# Side-chain replacements in a nanobody against a Phycodnaviridae protein

The target was a PBCV-specific basic adaptor domain-containing protein from Phycodnaviridae.

Target sequence: MTTLYSMVVHLYKLKSGPKKFKAEFIDDKTKKKVKTVQFGARGYEDYTIHKDPERYRRYKDRHREKENWTRAGRHTAGFWSRWLLWSDPSFSKALKITEDKLGDKIVYKH

Starting nanobody (both chains numbered sequentially): QVQLVESGGGLVQAGGSLRLSCAASGFTVRNYVNRWYRQAPGKEREWVAAIGAGTDRTYYADSVKGRFTISRDNAKNTVYLQMNSLKPEDTAVYYCNVLTDPYNDNENQYWGQGTQVTVSA

Predicted complex (target, then binder):
Amino acid sequence: MTTLYSMVVHLYKLKSGPKKFKAEFIDDKTKKKVKTVQFGARGYEDYTIHKDPERYRRYKDRHREKENWTRAGRHTAGFWSRWLLWSDPSFSKALKITEDKLGDKIVYKH
Amino acid sequence: QVQLVESGGGLVQAGGSLRLSCAASGFTVRNYVNRWYRQAPGKEREWVAAIGAGTDRTYYADSVKGRFTISRDNAKNTVYLQMNSLKPEDTAVYYCNVLTDPYNDNENQYWGQGTQVTVSA
């Protein structure tokens, strides 16, 4: 099923605060922000930092049954952590993976 | 089972110092992100500082950077907030917090009861 509305997600790396990232969902038609998701607890290492395949396997095993990693879960911190922070040790590759799973354009505003 | 107990709050003049303690039980402070938050009357609770899981890296809100220091003593299982150069706007109830599941950012966190800090002009 294809949505009738185009969404663009503005992704920010946060300089301060308890979370590392913010995703703002922008309705491309109205240009209004309709949802904000903050994710990635500051002070914990994610896969793009540690690059350790064993920690990656433990992450997947621990969270697979608890979270919705499909597009339906896109407004949750778990979805964004899974795909942006825990899919590939390269951040740029993880960003492409996240965009594919999301189905909406991501604009990284760093 | 998890408990966090803050202490060390009080009344202090502007420019003074206080050290807050957060005694933890039910978990090992070294293994998790520990944080300090504060809430002034009529305001939302705001993040102040964090210390990293398994590391000595520290993080601060811009409003306290250079004045406050978060640390921990792993042997005592205690987290500290050293507050220097205190200002009246630092007046708040201070809460310590632990985040025990780094992958589900909002579900598994625990709070202490808070300790009052009052900074007089």

All structures and binding effects here were computed, not measured, and may be mistaken.

## Mutant 1

As a result of R35K/G52D/D105S, much of the starting design's predicted affinity was lost. Binder Arg35 had grazed target Pro18, and binder Gly52 had grazed target Gly43. In CDR3, Asp105 had packed against target Lys19 and Ala41 and hydrogen-bonded to the backbone of Gly40 and Ala41. The mutant could not be placed reliably, so no single replacement could be blamed. The starting design remained the incumbent, the best so far.

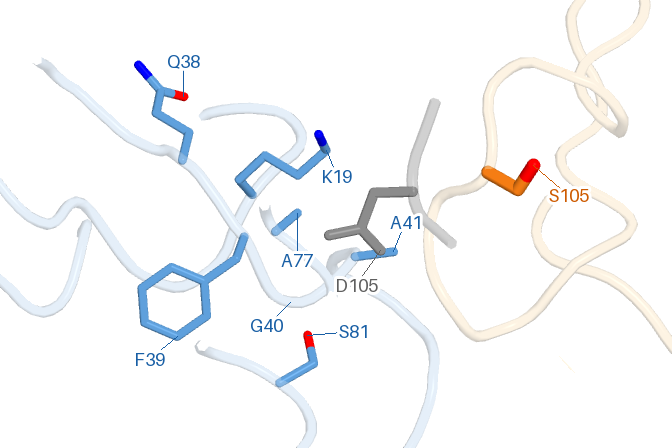
D105S overlaid on the earlier pose near target Lys19, Gly40 and Ala41, with the old side chain gray, the new one orange and target residues blue. Throughout, dashed lines are the polar contacts of just the one model drawn; the text goes by what most predictions agree on, which may be fewer bonds.

## Mutant 2

With V33Y/P102L/D105Y, the binder was predicted to grip the target far worse. Its CDR1 residue Val33 had rested on target Gly43 and Tyr44, with a backbone hydrogen bond to the latter, and its Pro102 had also leaned on Tyr44. All three replacements added bulk, which may have crowded the interface, but no trustworthy pose emerged to confirm this.

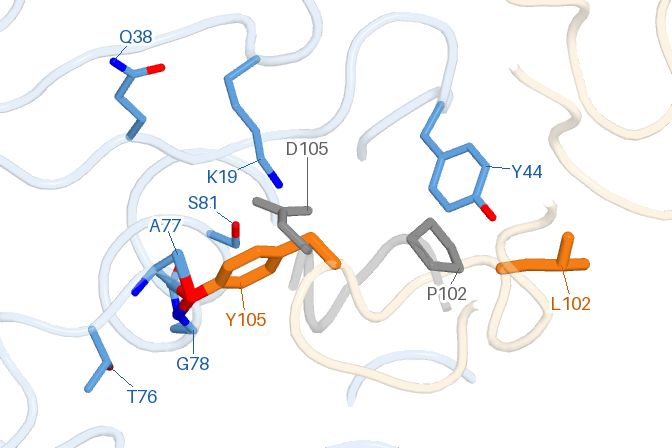
D105Y and P102L with target Lys19, Tyr44 and Thr76.

## Mutant 3

For D105S alone, the model expected binding to hold, and the incumbent stayed. The shorter, uncharged serine gave up the aspartate's hydrogen bonds and only brushed target Ala41, His63 and Glu67. Those bonds therefore seemed dispensable, and the first mutant's decline probably involved R35K or G52D.

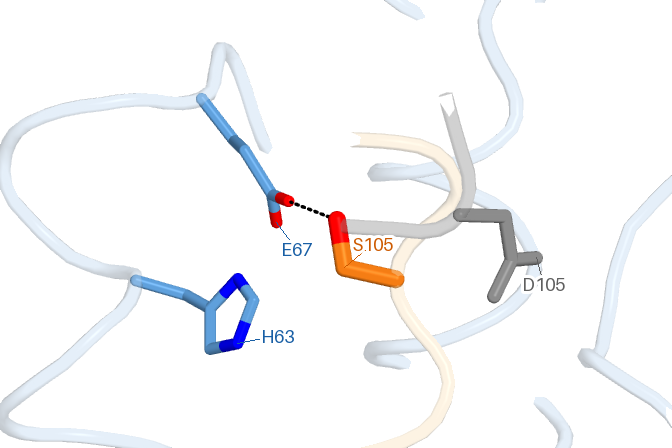
D105S near target His63 and Glu67, with the old binder overlaid on the new pose.

## Mutant 4

Binding of the target after Y103Q was predicted to remain comparable. Binder Tyr103, in CDR3, had packed against target Tyr59, His63 and Trp86. Glutamine still lay against Tyr59 and Trp86, while its amide hydrogen-bonded to target Arg62 and His63. Polar bonds may have compensated for the missing ring, but the replacement was not carried forward.

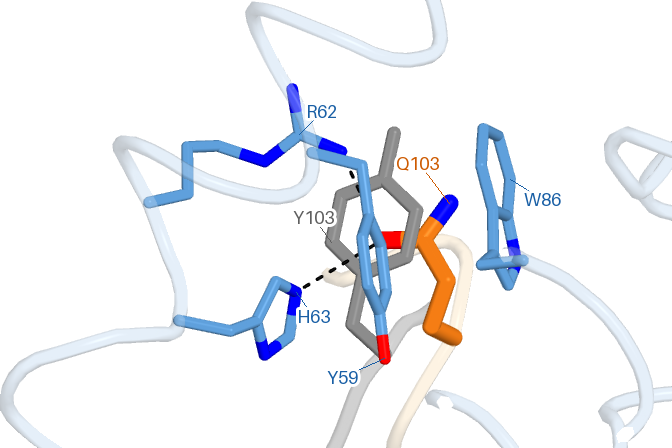
Y103Q among target Tyr59, Arg62, His63 and Trp86.

## Mutant 5

As a result of D105W, predicted affinity was neither gained nor lost. The indole left the aspartate's site to lie against target Tyr59, His63, Glu67, Ala77, Gly78, Ser81 and Trp86, with a hydrogen bond to Glu67. Binder Asn104 now packed on target Gly40 and Ala41. This broader contact brought no evident benefit, perhaps because rearranging the loop carried a cost, and the incumbent stood.

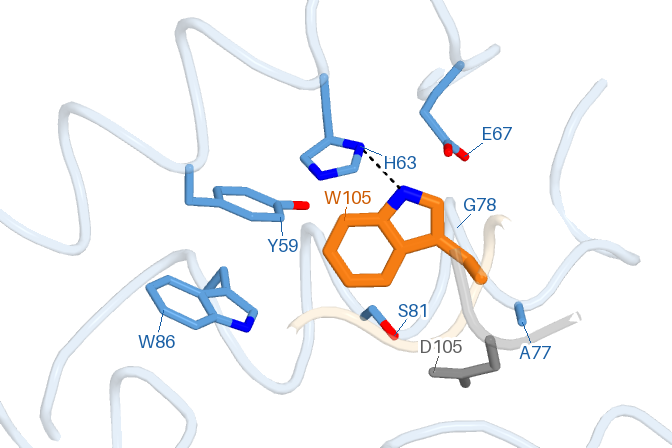
D105W with target Tyr59, His63, Glu67 and Trp86.

## Mutant 6

With V33L/L99Y/N104H, the modelled binder gripped the target worse. Binder positions 33 and 99 kept their backbone hydrogen bonds to target Tyr44, and the larger side chains reached farther, Leu33 to target Arg42 and Tyr99 to target Ala41. Binder His104 packed against target His63 and Lys66, where asparagine had only skimmed His63 and Glu67. These added contacts did not explain the decline, and the mutant was dropped.

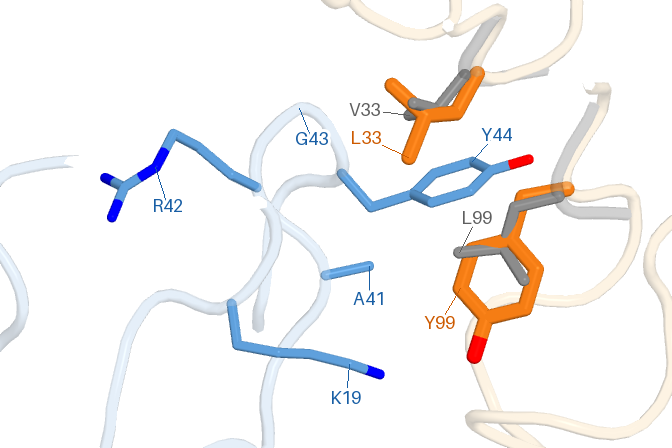
V33L and L99Y beside target Ala41, Arg42, Gly43 and Tyr44.

## Mutant 7

For G52A, the model expected binding to stay level. The added methyl group in CDR2 turned a glancing touch on target Gly43 into packing. There was evidently room for a small side chain, but filling it did not displace the incumbent.

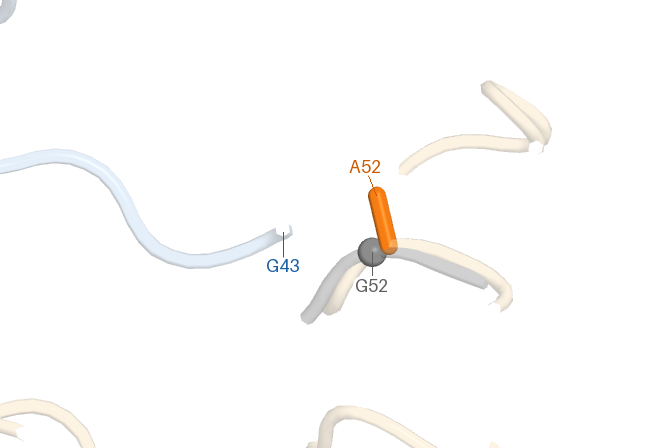
G52A next to target Gly43.

## Mutant 8

Binding of the target after V33W deteriorated sharply in the prediction, and the mutant had no dependable pose. Binder Val33 had fitted against target Gly43 and Tyr44 while its backbone bonded to Tyr44. An indole was probably too large to allow such a close approach. Because this replacement came alone, it also cast suspicion on V33Y in the second mutant.

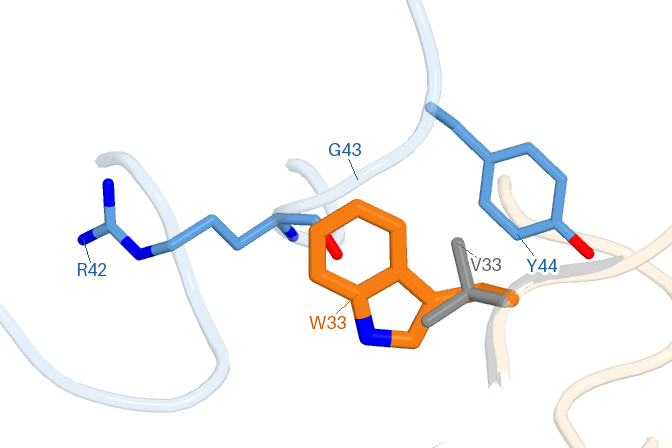
V33W overlaid on the earlier pose, beside target Arg42, Gly43 and Tyr44.

## Mutant 9

As a result of N31S, computed affinity was essentially unchanged. Asparagine and serine at this CDR1 position both made only marginal contact with target Tyr44. Swapping small polar side chains at the rim apparently mattered little, and Asn31 stayed.

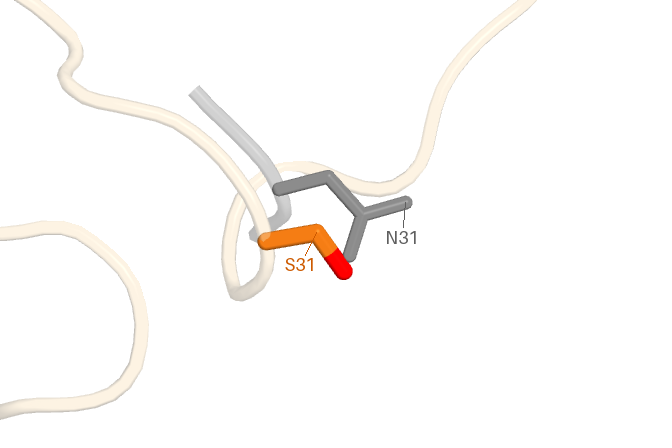
N31S, with no target residue close enough to be drawn.

## Mutant 10

With Y59I/L99F/Y103I, the binder was expected to grip the target much worse. The binder's own Tyr59, in CDR2, had covered target Arg42 and Gly43, its Leu99 had packed on target Tyr44, and its Tyr103 had met the target's Tyr59, His63 and Trp86. All the new side chains were hydrophobic, but their shapes may have fitted poorly. The pose was too uncertain to show which mattered.

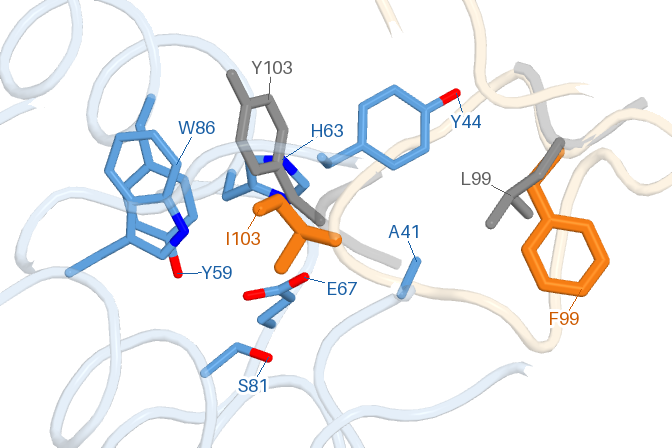
Y103I and L99F with target Tyr44, Tyr59, His63 and Trp86.

## Mutant 11

For V33Y/Y59D/Y103N, the model expected binding to fall steeply, and it found no convincing arrangement. The binder's tyrosines at 59 and 103 gave way to short polar residues with less surface for packing, while a ring replaced Val33 beside target Gly43 and Tyr44. Crowding at 33 was plausible after V33W, though the other replacements could have contributed.

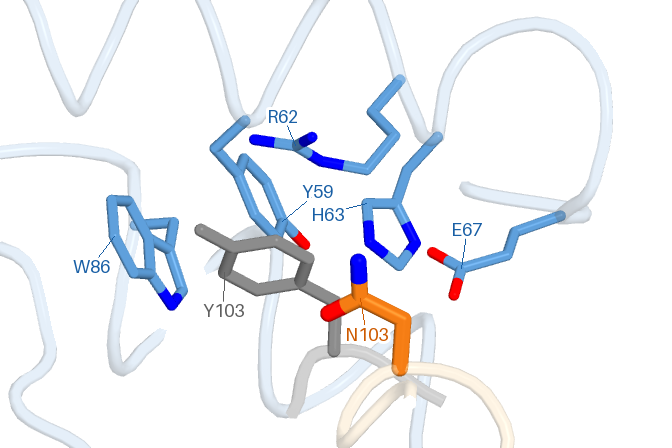
Y103N overlaid on the earlier pose, near target Tyr59, His63 and Trp86.

## Mutant 12

Binding of the target after V33Y/D101E/Y103R was predicted to deteriorate severely. Binder Asp101 had hydrogen-bonded to target His63. Glutamate lengthened that side chain, and arginine at 103 brought positive charge toward a site near target Arg62. With no reliable pose and an aromatic again at 33, neither CDR3 replacement could be judged separately. The starting design was still the incumbent.

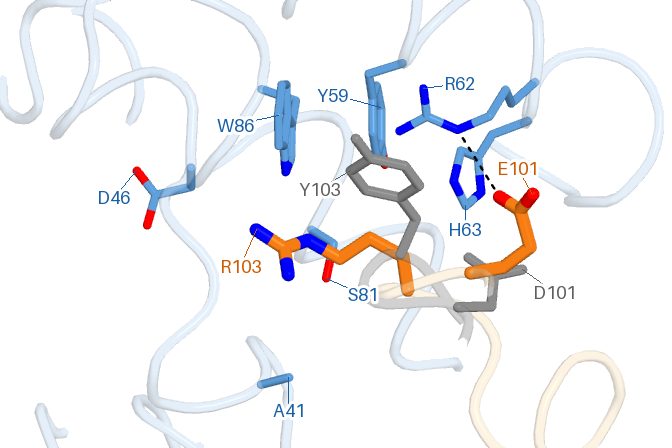
Y103R and D101E with target Tyr59, Arg62, His63 and Trp86.

## Mutant 13

As a result of N104G, predicted affinity was gained, and this mutant became the incumbent. Binder Asn104 had only skimmed target His63 and Glu67. Glycine likewise touched them lightly, along with Ala77 and Gly78, but its neighbors found new partners. Binder Tyr103 packed on target Ser81, binder Asp105 packed on target Thr76, and binder Glu107 formed a salt bridge with target Lys19. Glycine permits backbone angles that other residues disfavor, so it probably let CDR3 settle into a better fit.

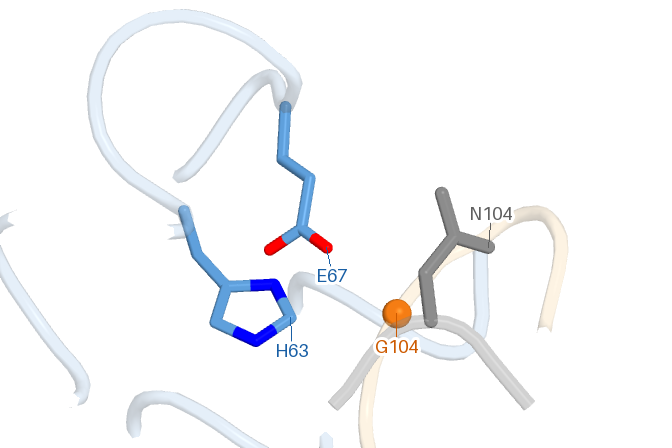
N104G near target His63 and Glu67.

## Mutant 14

With T100V/P102G/Y103H added to N104G, the binder was predicted to grip the target better, and all three replacements were carried forward. Binder Val100 made a backbone hydrogen bond to target Tyr44, which threonine had merely grazed. Binder Gly102 traded proline's packing on Tyr44 and backbone bond to target His63 for a main-chain bond with target Ala41.

Binder Tyr103 had by then spread across a wide patch, including target Lys20 and Asp46. The smaller histidine kept the packing on target Tyr44, Tyr59 and Trp86 and bonded through its backbone to Ser81. Elsewhere, binder Asp101 gained a salt bridge with target Arg62, while binder Asp105 stopped packing on Thr76. A more pliable loop may have allowed better polar pairing, but the credit belonged to the set.

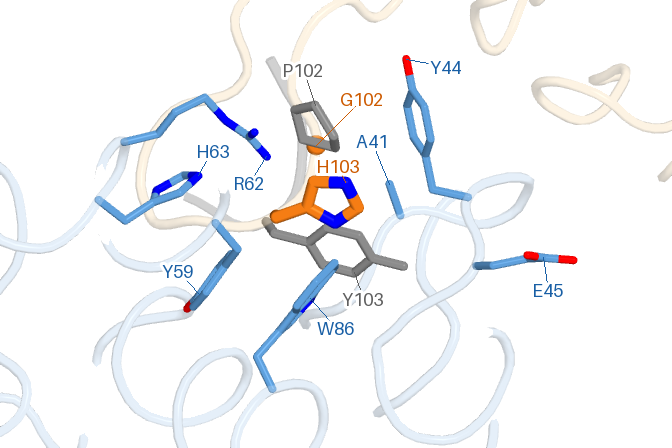
Y103H and P102G with target Ala41, Tyr44, Tyr59 and Trp86.

## Mutant 15

For D105L, the model expected binding to fall, so aspartate was retained. In the reshaped loop, binder Asp105 had hydrogen-bonded to target Thr76 and the backbone of Gly78. Its own backbone had bonded to target Glu67, despite their like charges. Leucine removed that repulsion but kept only a faint touch on Glu67, and the bridge from binder Asp101 to target Arg62 disappeared too. A position that had tolerated serine and tryptophan in the starting loop now seemed to serve as a polar anchor.

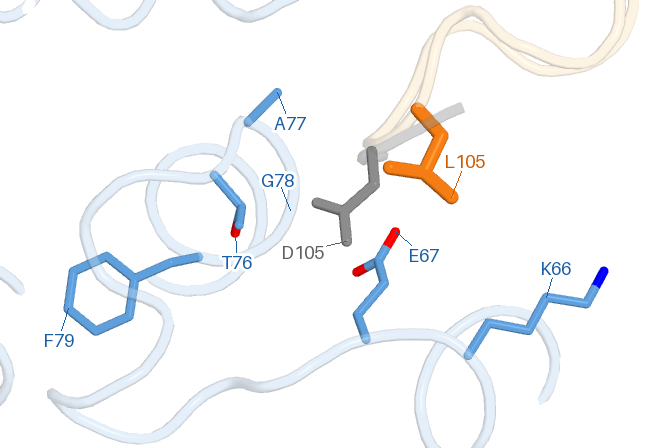
D105L beside target Glu67, Thr76 and Gly78.

## Mutant 16

Binding of the target after N31T/E107D/N108E was predicted to improve, making this mutant the incumbent. Binder Thr31 grazed target Tyr44 as asparagine had, binder Asp107 preserved the salt bridge with target Lys19, and position 108 had no persistent partner before or after. The contacts thus left the gain unexplained. Extra negative charge might have suited this lysine-rich target, but none of the three replacements was tested alone.

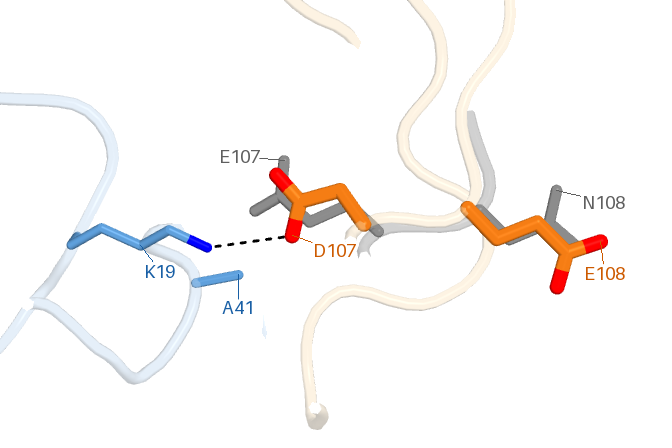
E107D and N108E with target Lys19 and Ala41.

## Mutant 17

As a result of T31D/L99K/D101Y, predicted affinity was lost by a wide margin, and the mutant was discarded. Binder position 31 had been peripheral, but Leu99 had packed on and backbone-bonded to target Tyr44, and Asp101 had engaged target Arg62 and His63. Putting a charge at a hydrophobic contact and removing one from a salt bridge could each have hurt. No credible pose was available to tell.

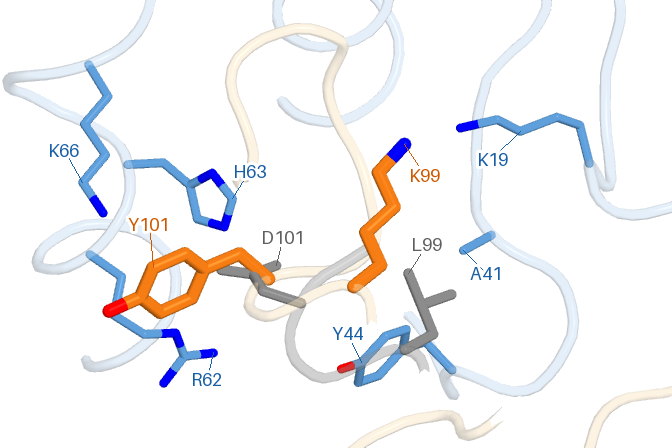
D101Y and L99K with target Tyr44, Arg62 and His63.

## Mutant 18

With D101Q, the modelled binder gripped the target worse. The neutral, longer glutamine lost the salt bridge to target Arg62 and the hydrogen bond to His63, only brushing those residues and Tyr44. Binder Asp105 also shifted its hydrogen bond from target Thr76 to the backbone of Ala77. This single replacement suggested that a short acidic side chain suited the site, and Asp101 was kept.

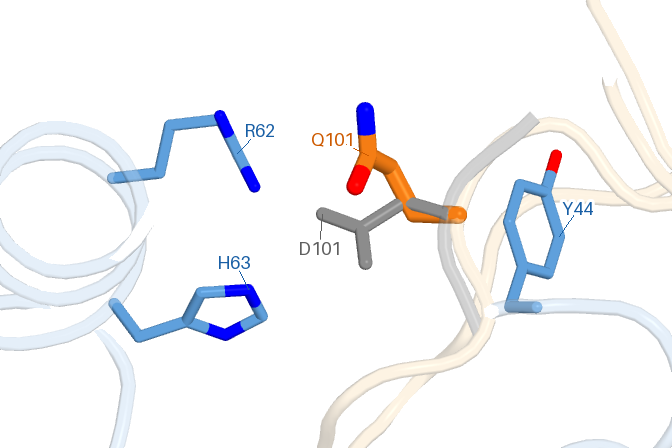
D101Q near target Tyr44, Arg62 and His63.

## Mutant 19

For Y32I/D101Q/H103S, the model expected binding to fall a long way. Binder position 32 touched target Tyr44 only lightly with either side chain. Binder Gln101 hydrogen-bonded to target Arg62 without the salt bridge or the His63 bond, and binder Asp105 again moved from target Thr76 to Ala77. Binder Ser103 retained contact with target Tyr59 and the backbone bond to Ser81, but no longer packed on Tyr44 or Trp86. That lost packing may explain why the drop exceeded that of D101Q alone, although Y32I could not be excluded.

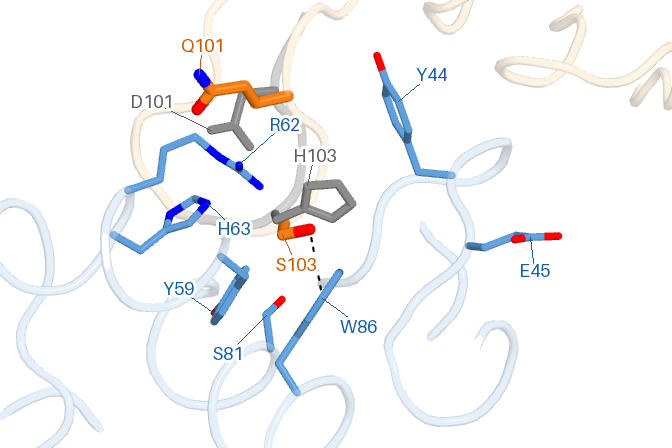
H103S and D101Q with target Tyr44, Tyr59, Arg62 and Trp86.

## The resulting design and what the predictions favored

The best design was mutant 16, carrying N31T/T100V/P102G/Y103H/N104G/E107D/N108E. It was predicted to bind far better than the starting nanobody, with a confidently modelled interface.

Final sequence: QVQLVESGGGLVQAGGSLRLSCAASGFTVRTYVNRWYRQAPGKEREWVAAIGAGTDRTYYADSVKGRFTISRDNAKNTVYLQMNSLKPEDTAVYYCNVLVDGHGDNDEQYWGQGTQVTVSA

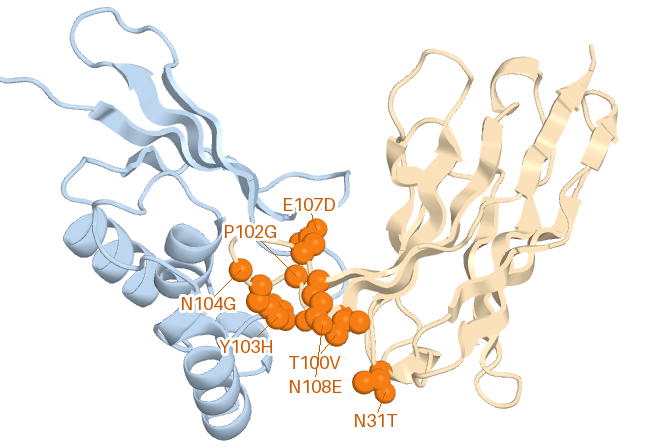
The whole final complex, with the target pale blue, the binder pale orange and the side chains that differ from the start as orange spheres.

The predictions favored a close fit around the target loop bearing Gly43 and Tyr44. Binder Val33, Leu99 and Val100 made backbone hydrogen bonds to Tyr44, and binder Ala53 made one to Gly43, an arrangement that appeared to suit modest aliphatic side chains. Binder Tyr59 covered target Arg42 and Gly43, while framework Trp47, which was never varied, rested on target Gly17 and Pro18.

In CDR3, they favored flexibility at 104, with glycine also present at 102, and a residue at 103 large enough to reach target Tyr59 and Trp86, as tyrosine, glutamine and histidine did. Acidic side chains completed the interface: Asp101 for target Arg62 and His63, Asp105 for target Thr76 and Gly78 in the reshaped loop, and aspartate or glutamate at 107 for target Lys19.

The predictions argued against aromatic bulk at binder position 33, loss of the charge at 101, and leucine at 105 once that position had become a polar anchor. Enlarging side chains to touch more of the target brought no predicted gain, whereas a supple CDR3 with well-placed acids fared best.